# Fitting a helical minibinder to a greasy patch on an SRPBCC protein

A protein surface rich in leucine, proline and aromatic rings offers few hydrogen bonds to hold a partner in register. A binder has to rely largely on shape, covering nonpolar groups without crowding them or burying unpaired charges. This site on an SRPBCC family protein from Patulibacter posed that problem, with arginines alongside the hydrophobic residues.

Target sequence: MPVTVRRPAAATPEATFDAIVPIDLTTMMTGWGPFPAVVGTRDQQGPWDRAGSRRVVLLSDRSGTPEEIVAVERPGSFSYVVGPLSGPFGLIVARIEGRFAFDHAPGGGTDVTWTYTFVARRGRGLLMRAVAPLWRRYAQASLDRAVAVADAS

Starting minibinder, 68 residues: QPFSDEEYQMIIRLIITMLIVLINDNGGGDDDDDDDDDDDDDDDDDLAELLAAFIEFIARLIDGFANQ

In silico complex, binder last:
Amino acid sequence: MPVTVRRPAAATPEATFDAIVPIDLTTMMTGWGPFPAVVGTRDQQGPWDRAGSRRVVLLSDRSGTPEEIVAVERPGSFSYVVGPLSGPFGLIVARIEGRFAFDHAPGGGTDVTWTYTFVARRGRGLLMRAVAPLWRRYAQASLDRAVAVADAS
Amino acid sequence: QPFSDEEYQMIIRLIITMLIVLINDNGGGDDDDDDDDDDDDDDDDDLAELLAAFIEFIARLIDGFANQ
């Protein structure tokens, strides 16, 4: 089930891409309600810049979840997967497939599109549908923070 | 500090949806030949774990709305 949020950025697609791909997730994913904050990463093998880049994302519920970049098309897009998840949200969602797209905006700057596709656990698709509007609000706030970081750089 | 009508509806929808899930899909796993020794407890543990996690999810959701 996809959830999509959008935010304009002031910089070019190249500059916006280069700011967001390596972003400090702790500044972006600050937590809300049942959605845990990112508090760090570990086990990053090499730079976070290409298909096959892997790391473990550390969450405020004391869990860690693997993350892997699946595709990079600089400066237009990159895609990644996260999971398996734990904690209360992890009982609904088995994994997340994420994608950022960076398109030239009319009048300058960049239209940033961030899409989450949720793969629900068995028998929990209805719960995921009920949660999705809450996630969209959190994702929009998170994207707003990411673009603010990108525009300040 | 009252929640909006939308926030109440989201909470109610989640509770109703969890009740539907519990009735329809979270019955016990496969009952093998050894079910008498372990299986009712295992099914109850799975349901209790799911319910506890859902209660925590709802509690965190309420806290999230209260802190906006």

All structures and changes in binding described here were computed, and none was measured.

The binder had two helices joined by an aspartate-rich loop. Helix 1 lay along the target's L126, L127, A130 and L134, and the binder's E7 formed a salt bridge with the target's R137. Helix 2 reached the target's P88 and L91, along with W32 and P34 in a target loop. Each step made substitutions in the binder and compared the variant with the working design, the best one up to that point.

## 1. N26H and R60M

With N26H and R60M, the variant scored far below the starting design and was dropped. The binder's N26, in helix 1, had made no steady contact, while R60 in helix 2 had rested on the target's P34. Methionine keeps a long, flexible chain but gives up the charge. No reliable bound structure emerged, so the contacts could not explain the loss.

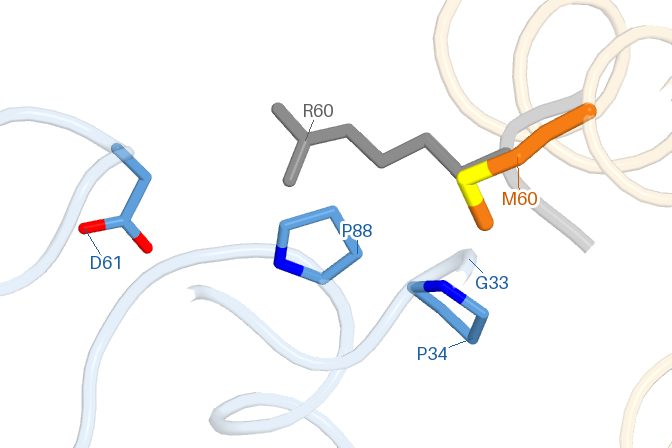
R60M near the target's G33, P34 and P88, with the variant laid onto the earlier pose, the old side chain gray, the new one orange and target residues blue. These views use one predicted model apiece and draw its polar contacts as dashes; the text follows the consensus of the predictions, so the two can differ.

## 2. R60A and F65I

R60A and F65I, both in helix 2, were predicted to be deleterious and were not kept. The binder's A60 still touched the target's P34, although neighboring L61 no longer did. F65 had spanned the target's W32 and L134, whereas I65 reached only W32. A branched aliphatic group may have been too short to replace the ring, though R60A could also have contributed.

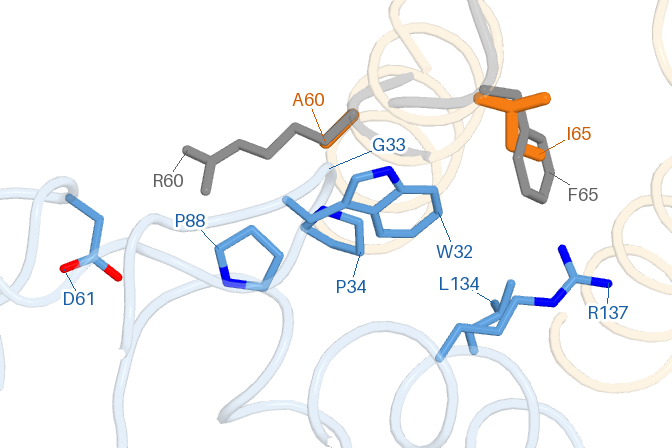
R60A and F65I with the target's W32, P34, L134 and R137.

## 3. N26D and E49R

The pair N26D and E49R was predicted to be neutral, so the starting design stayed. Binder position 26 remained out of steady contact. In helix 2, E49 had only grazed the target's L91, and R49 lay against it, presumably through its methylene groups. Neither this added contact nor the charge reversal showed a net effect.

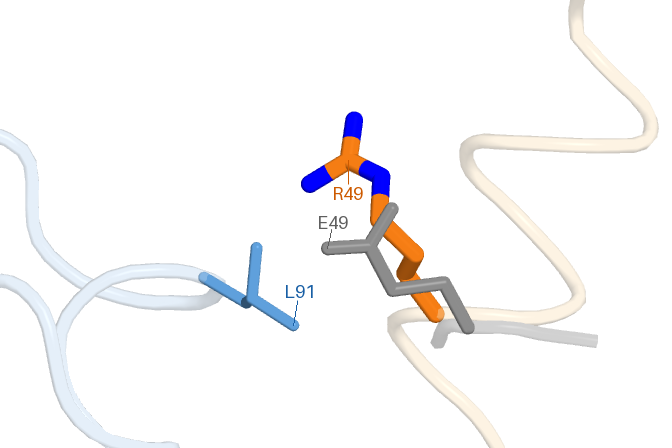
E49R beside the target's L91.

## 4. D30L and L61T

D30L with L61T was predicted to stabilize the complex, and this variant became the working design. Binder position 30, in the loop, had no steady contact before or after. In helix 2, L61 had touched the target's W32, P34 and L134, while the smaller T61 kept only L134.

Helix 1 also engaged differently. The binder's M10 gained the target's R137, L14 gained L134 and T17 gained A130, while M18 lost L127. A smaller residue at 61 may have let the helices settle better, but its effect was not separated from that of D30L.

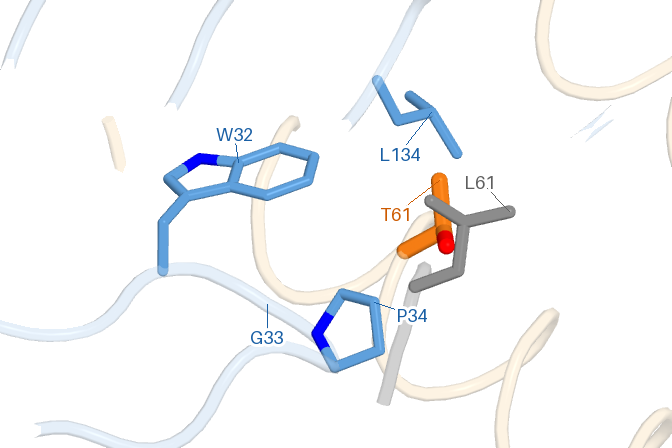
L61T among the target's W32, P34 and L134.

## 5. E6A and F65P

E6A and F65P were predicted to be strongly deleterious and were discarded. The binder's E6, in helix 1, had only brushed the target's R137, while F65 had covered W32 and L134. The variant could not be placed with confidence. Proline was the likelier cause, since it removes the ring and lacks the amide hydrogen that a helix needs.

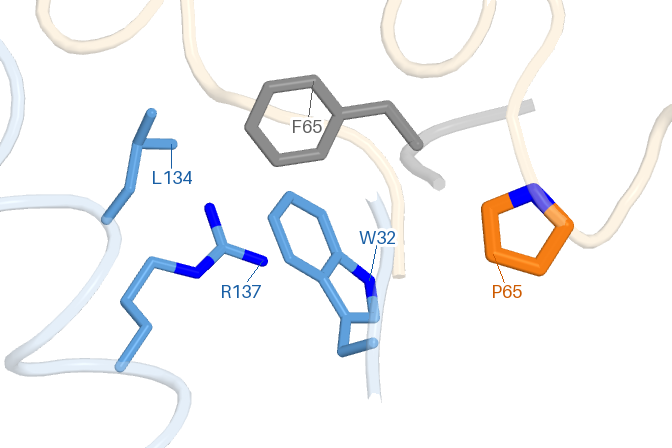
F65P near the target's W32, L134 and R137, with the variant laid onto the earlier pose.

## 6. M10L and T17A

The variant with M10L and T17A in helix 1 was predicted to bind more tightly, and both were carried forward. The binder's L10 kept methionine's contacts with the target's P133 and L134 but left R137. A17 kept threonine's contacts with L126 and L127 but left A130.

Farther along, the binder's M18 regained the target's L127, V21 met R124, and D25 formed a salt bridge with R124. Meanwhile the binder's L14 loosened from A130, V131 and L134. Leucine and alanine both favor helices and suit nonpolar surroundings, so either could have helped the helix seat.

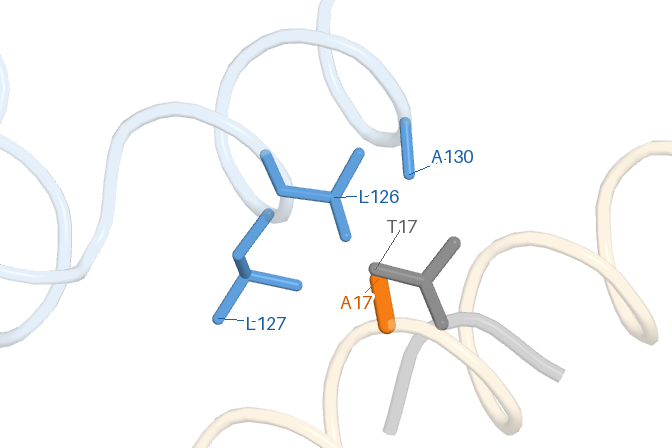
T17A facing the target's L126, L127 and A130.

## 7. A17R and T61V

A17R and T61V scored level with the working design and were not adopted. The binder's R17 kept alanine's contacts with the target's L126 and L127, added A130 and hydrogen-bonded to the L126 backbone. V61, shaped like threonine but without its hydroxyl, added the target's P34 to L134. The binder's L14 recovered A130 and V131, while L10 lost L134. Position 17 evidently had room for a long, flexible chain, but a richer set of contacts brought no predicted gain.

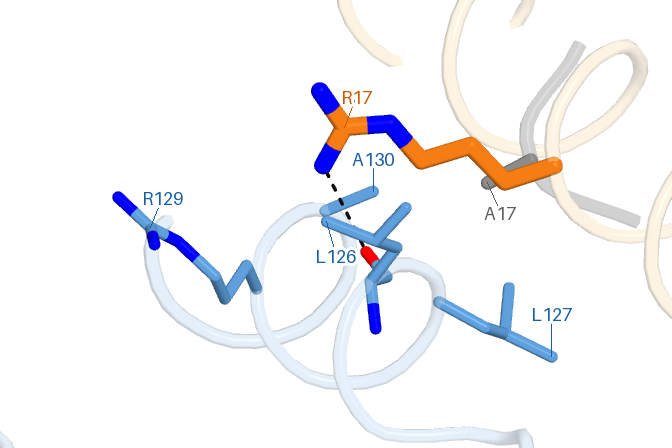
A17R alongside the target's L126, L127, R129 and A130.

## 8. A17I and F65M

Combining A17I with F65M was predicted to destabilize the complex greatly, and the working design stood. The binder's I17 touched the target's L126 and L127, just as alanine had. F65 had reached the target's W32, L134 and R137 in this design, but M65 held only W32. This echoed F65I and pointed again to the ring, although isoleucine's branching close to the backbone might also have fitted poorly at 17.

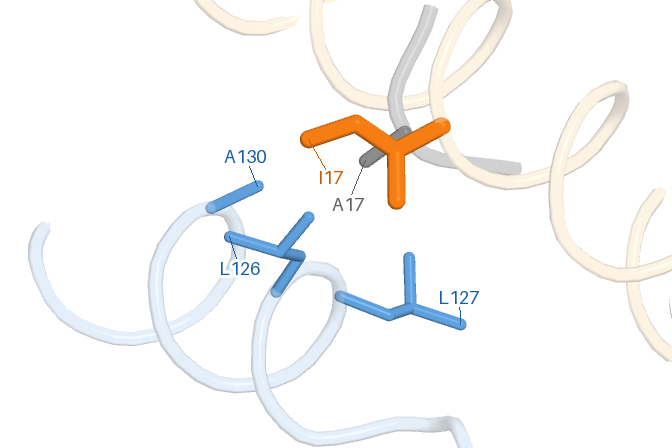
A17I against the target's L126, L127 and A130.

## 9. E7Y and D32G

After E7Y and D32G, the binder was predicted to bind more weakly, so neither was retained. Its E7 in helix 1 had paired with the target's R137, and the uncharged Y7 found no steady partner. Binder position 32, in the loop, had no steady contact with either residue in place. Losing the salt bridge was the simplest explanation.

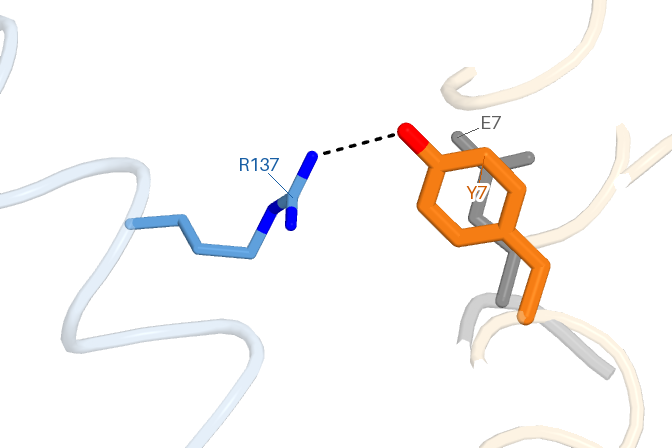
E7Y near the target's R137.

## 10. D33E and A53Q

D33E and A53Q left predicted binding essentially unchanged and were set aside. The binder's loop position 33 stayed acidic and without a steady partner. In helix 2, A53 had sat on the target's P88, and Q53 extended to L91 as well. A slender, neutral side chain larger than alanine therefore seemed to be tolerated.

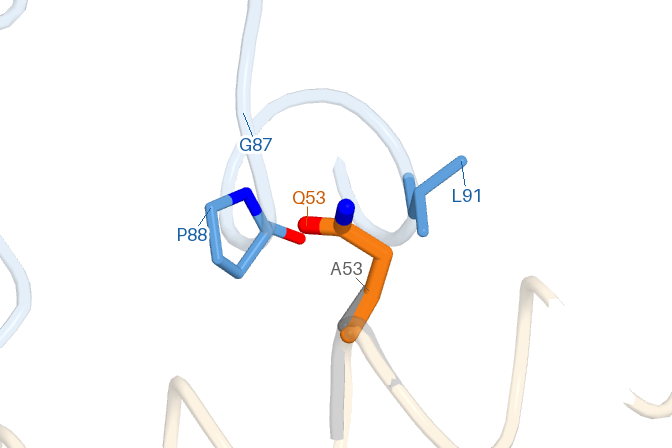
A53Q by the target's G87, P88 and L91.

## 11. L10T and A53R

The L10T and A53R variant scored below the working design and went no further. The binder's shorter, more polar T10 kept the target's L134 but lost P133. R53 exchanged P88 for L91 and a hydrogen bond to the target's G87 backbone.

Elsewhere, the binder's L14 gained the target's A130 and F54 moved from L127 to L91, while L50 lost R124 and T61 lost L134. The new hydrogen bond apparently did not make up for the disturbed packing, which either substitution could have caused.

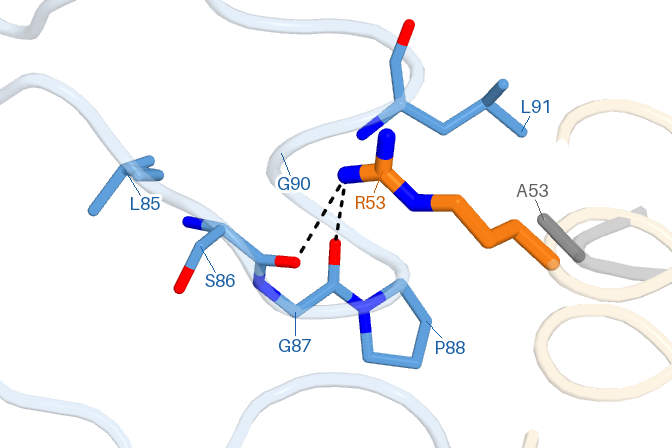
A53R near the target's G87, P88 and L91.

## 12. M18W and R60T

M18W together with R60T was predicted to be neutral, leaving the working design in place. In helix 1, the large W18 ring kept methionine's contact with the target's L127 and added I92. The binder's T60 touched the target's G33 and P34 as arginine had, suggesting that the charge was dispensable. The binder's L14 gained A130 and E49 gained L91, but L50 lost R124 and F54 lost L127, so gains and losses may have cancelled.

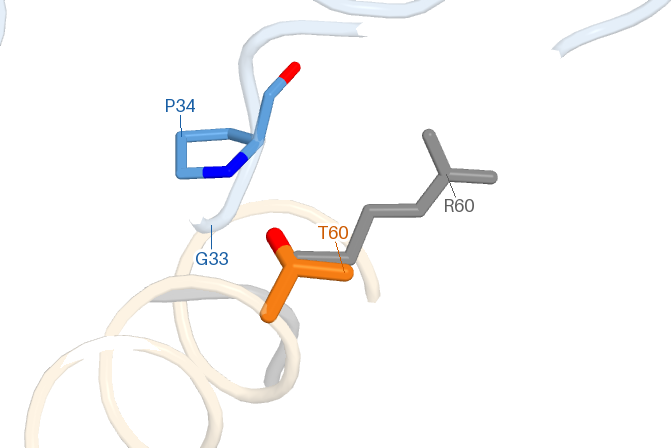
R60T over the target's G33 and P34.

## 13. L14R and A53L

L14R and A53L together scored far below the working design and were rejected. The binder's L14, in helix 1, had lightly touched the target's L127, A130, V131 and L134, while A53 had rested on P88. No dependable pose was found for the variant. Arginine may have forced a charge into a wholly nonpolar spot, and leucine may have crowded the target's P88 where the slimmer glutamine had fitted.

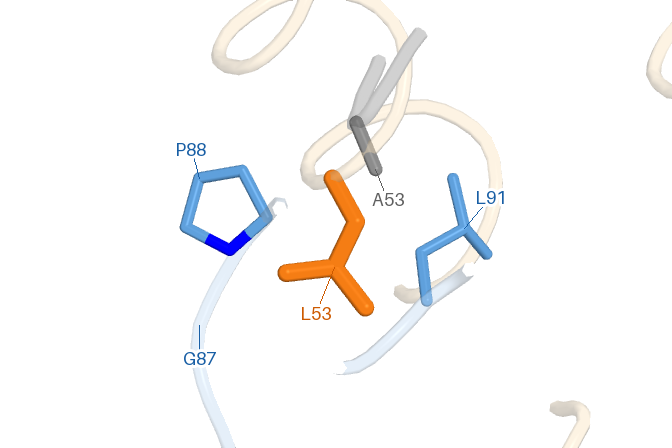
A53L near the target's G87, P88 and L91, with the variant laid onto the earlier pose.

## 14. A53V and G64D

Much weaker binding was predicted for A53V with G64D, and both were abandoned. The binder's V53 added the target's P34 to P88. G64, late in helix 2, had hydrogen-bonded through its backbone to the target's W32, and D64 both hydrogen-bonded to W32 and pressed against it.

Helix 1 paid a price, however. The binder's L14 gained the target's A130, V131 and L134, but A17 lost L126 and L127, and M18 lost L127. Added bulk at either helix 2 position may have tipped the binder.

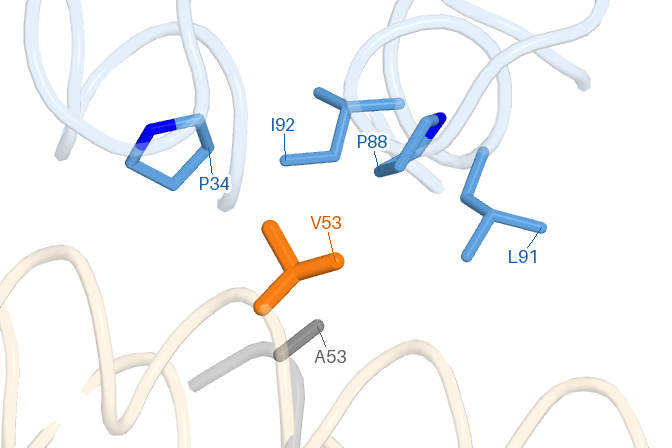
A53V with the target's P34, P88, L91 and I92, the old binder laid onto the new pose.

## 15. F3L and M18L

F3L and M18L were predicted to be beneficial and entered the working design. Binder position 3, ahead of helix 1, had no steady contact in either form. L18 touched the target's L127 as methionine had. The binder's L14 gained the target's A130 and V131, and E49 gained L91, while V21 lost L127, E56 lost P88 and F57 lost F89. Leucine's lower flexibility may have helped, but the contacts did not clearly explain the gain or assign it to one substitution.

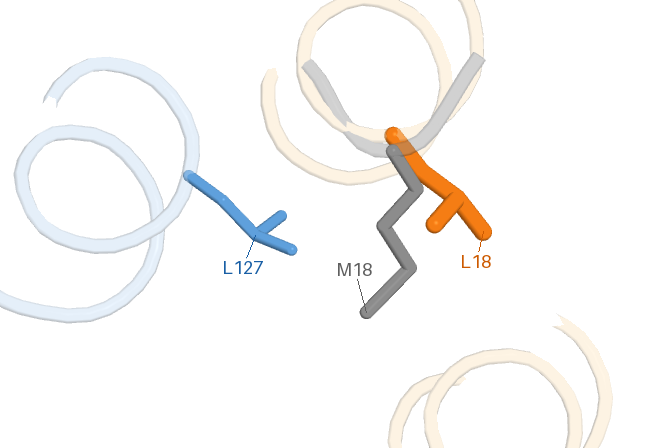
M18L against the target's L127.

## 16. D31G and F54Y

The predicted effect of D31G and F54Y was to destabilize the complex, so they were left out. The binder's loop position 31 had no steady contact before or after. In helix 2, F54 had nestled among the target's P88, I92 and L127, and Y54 lost P88. The binder's V21 regained L127, but L18 lost it and the D25 salt bridge to the target's R124 broke. The added hydroxyl probably sat poorly among nonpolar side chains.

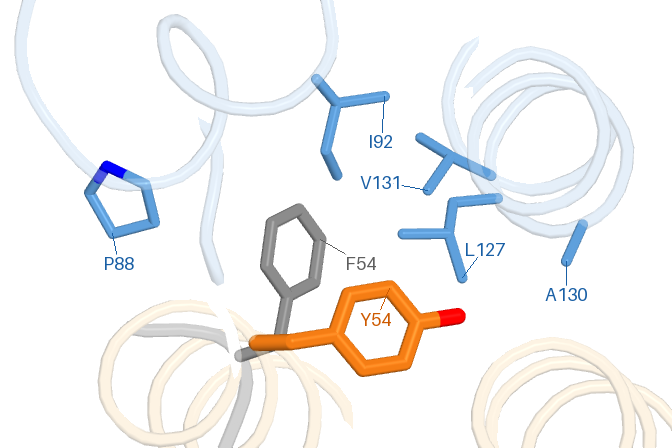
F54Y among the target's P88, I92, L127, A130 and V131.

## 17. A52R and F54Y

Paired with A52R, F54Y again scored below the working design and was not kept. Binder position 52, in helix 2, made no steady contact as alanine or arginine. Y54 again lost the target's P88, and the binder's V21, L18 and D25 changed just as in step 16. The same pattern with a different companion substitution strongly implicated the tyrosine.

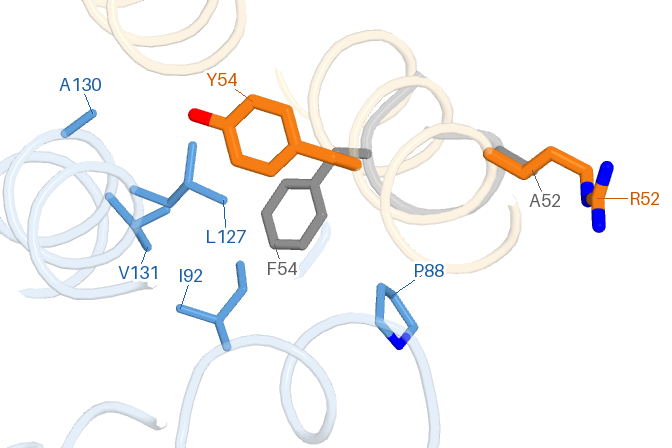
F54Y and A52R, shown with the target's P88, I92, L127, A130 and V131.

## What the predictions favor at this site

The best design came from step 15 and carried F3L, M10L, T17A, M18L, D30L and L61T. It scored far above the starting design, and its interface was modelled with confidence.

Final sequence: QPLSDEEYQLIIRLIIALLIVLINDNGGGLDDDDDDDDDDDDDDDDLAELLAAFIEFIARTIDGFANQ

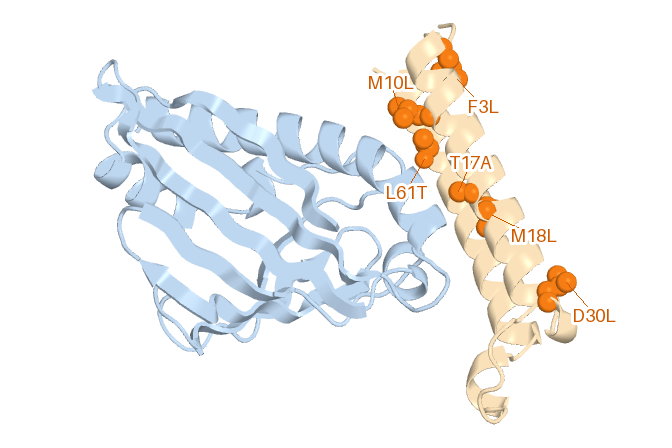
The whole final complex, with the target pale blue, the binder pale orange and the side chains that differ from the start as orange spheres.

Because substitutions came in pairs, preferences at single positions remained inferences. On helix 1, the predictions favored leucines at binder positions 10, 14 and 18, covering the target's L127, A130, V131, P133 and L134. Alanine sufficed at 17, opposite the target's L126 and L127. Acidic residues flanked this stripe, with the binder's E7 paired to the target's R137 and D25 to R124.

On helix 2, they favored phenylalanine at 54, against the target's P88, I92 and L127, and at 65, against W32 and L134. The binder's F57, never varied, linked the target's P34, F35, P88, V131 and L134. Compact residues suited the spaces between these rings: alanine at 53, threonine or valine at 61, and glycine at 64 with its backbone bond to the target's W32.

The changes to avoid, by these predictions, were a hydroxyl on ring 54, loss of the ring at 65 or the acid at 7, a charge at 14, and branched bulk at 53. Larger side chains that merely added contacts brought no predicted gain. The target appeared to want a close nonpolar fit from both helices at once, with a salt bridge at each end.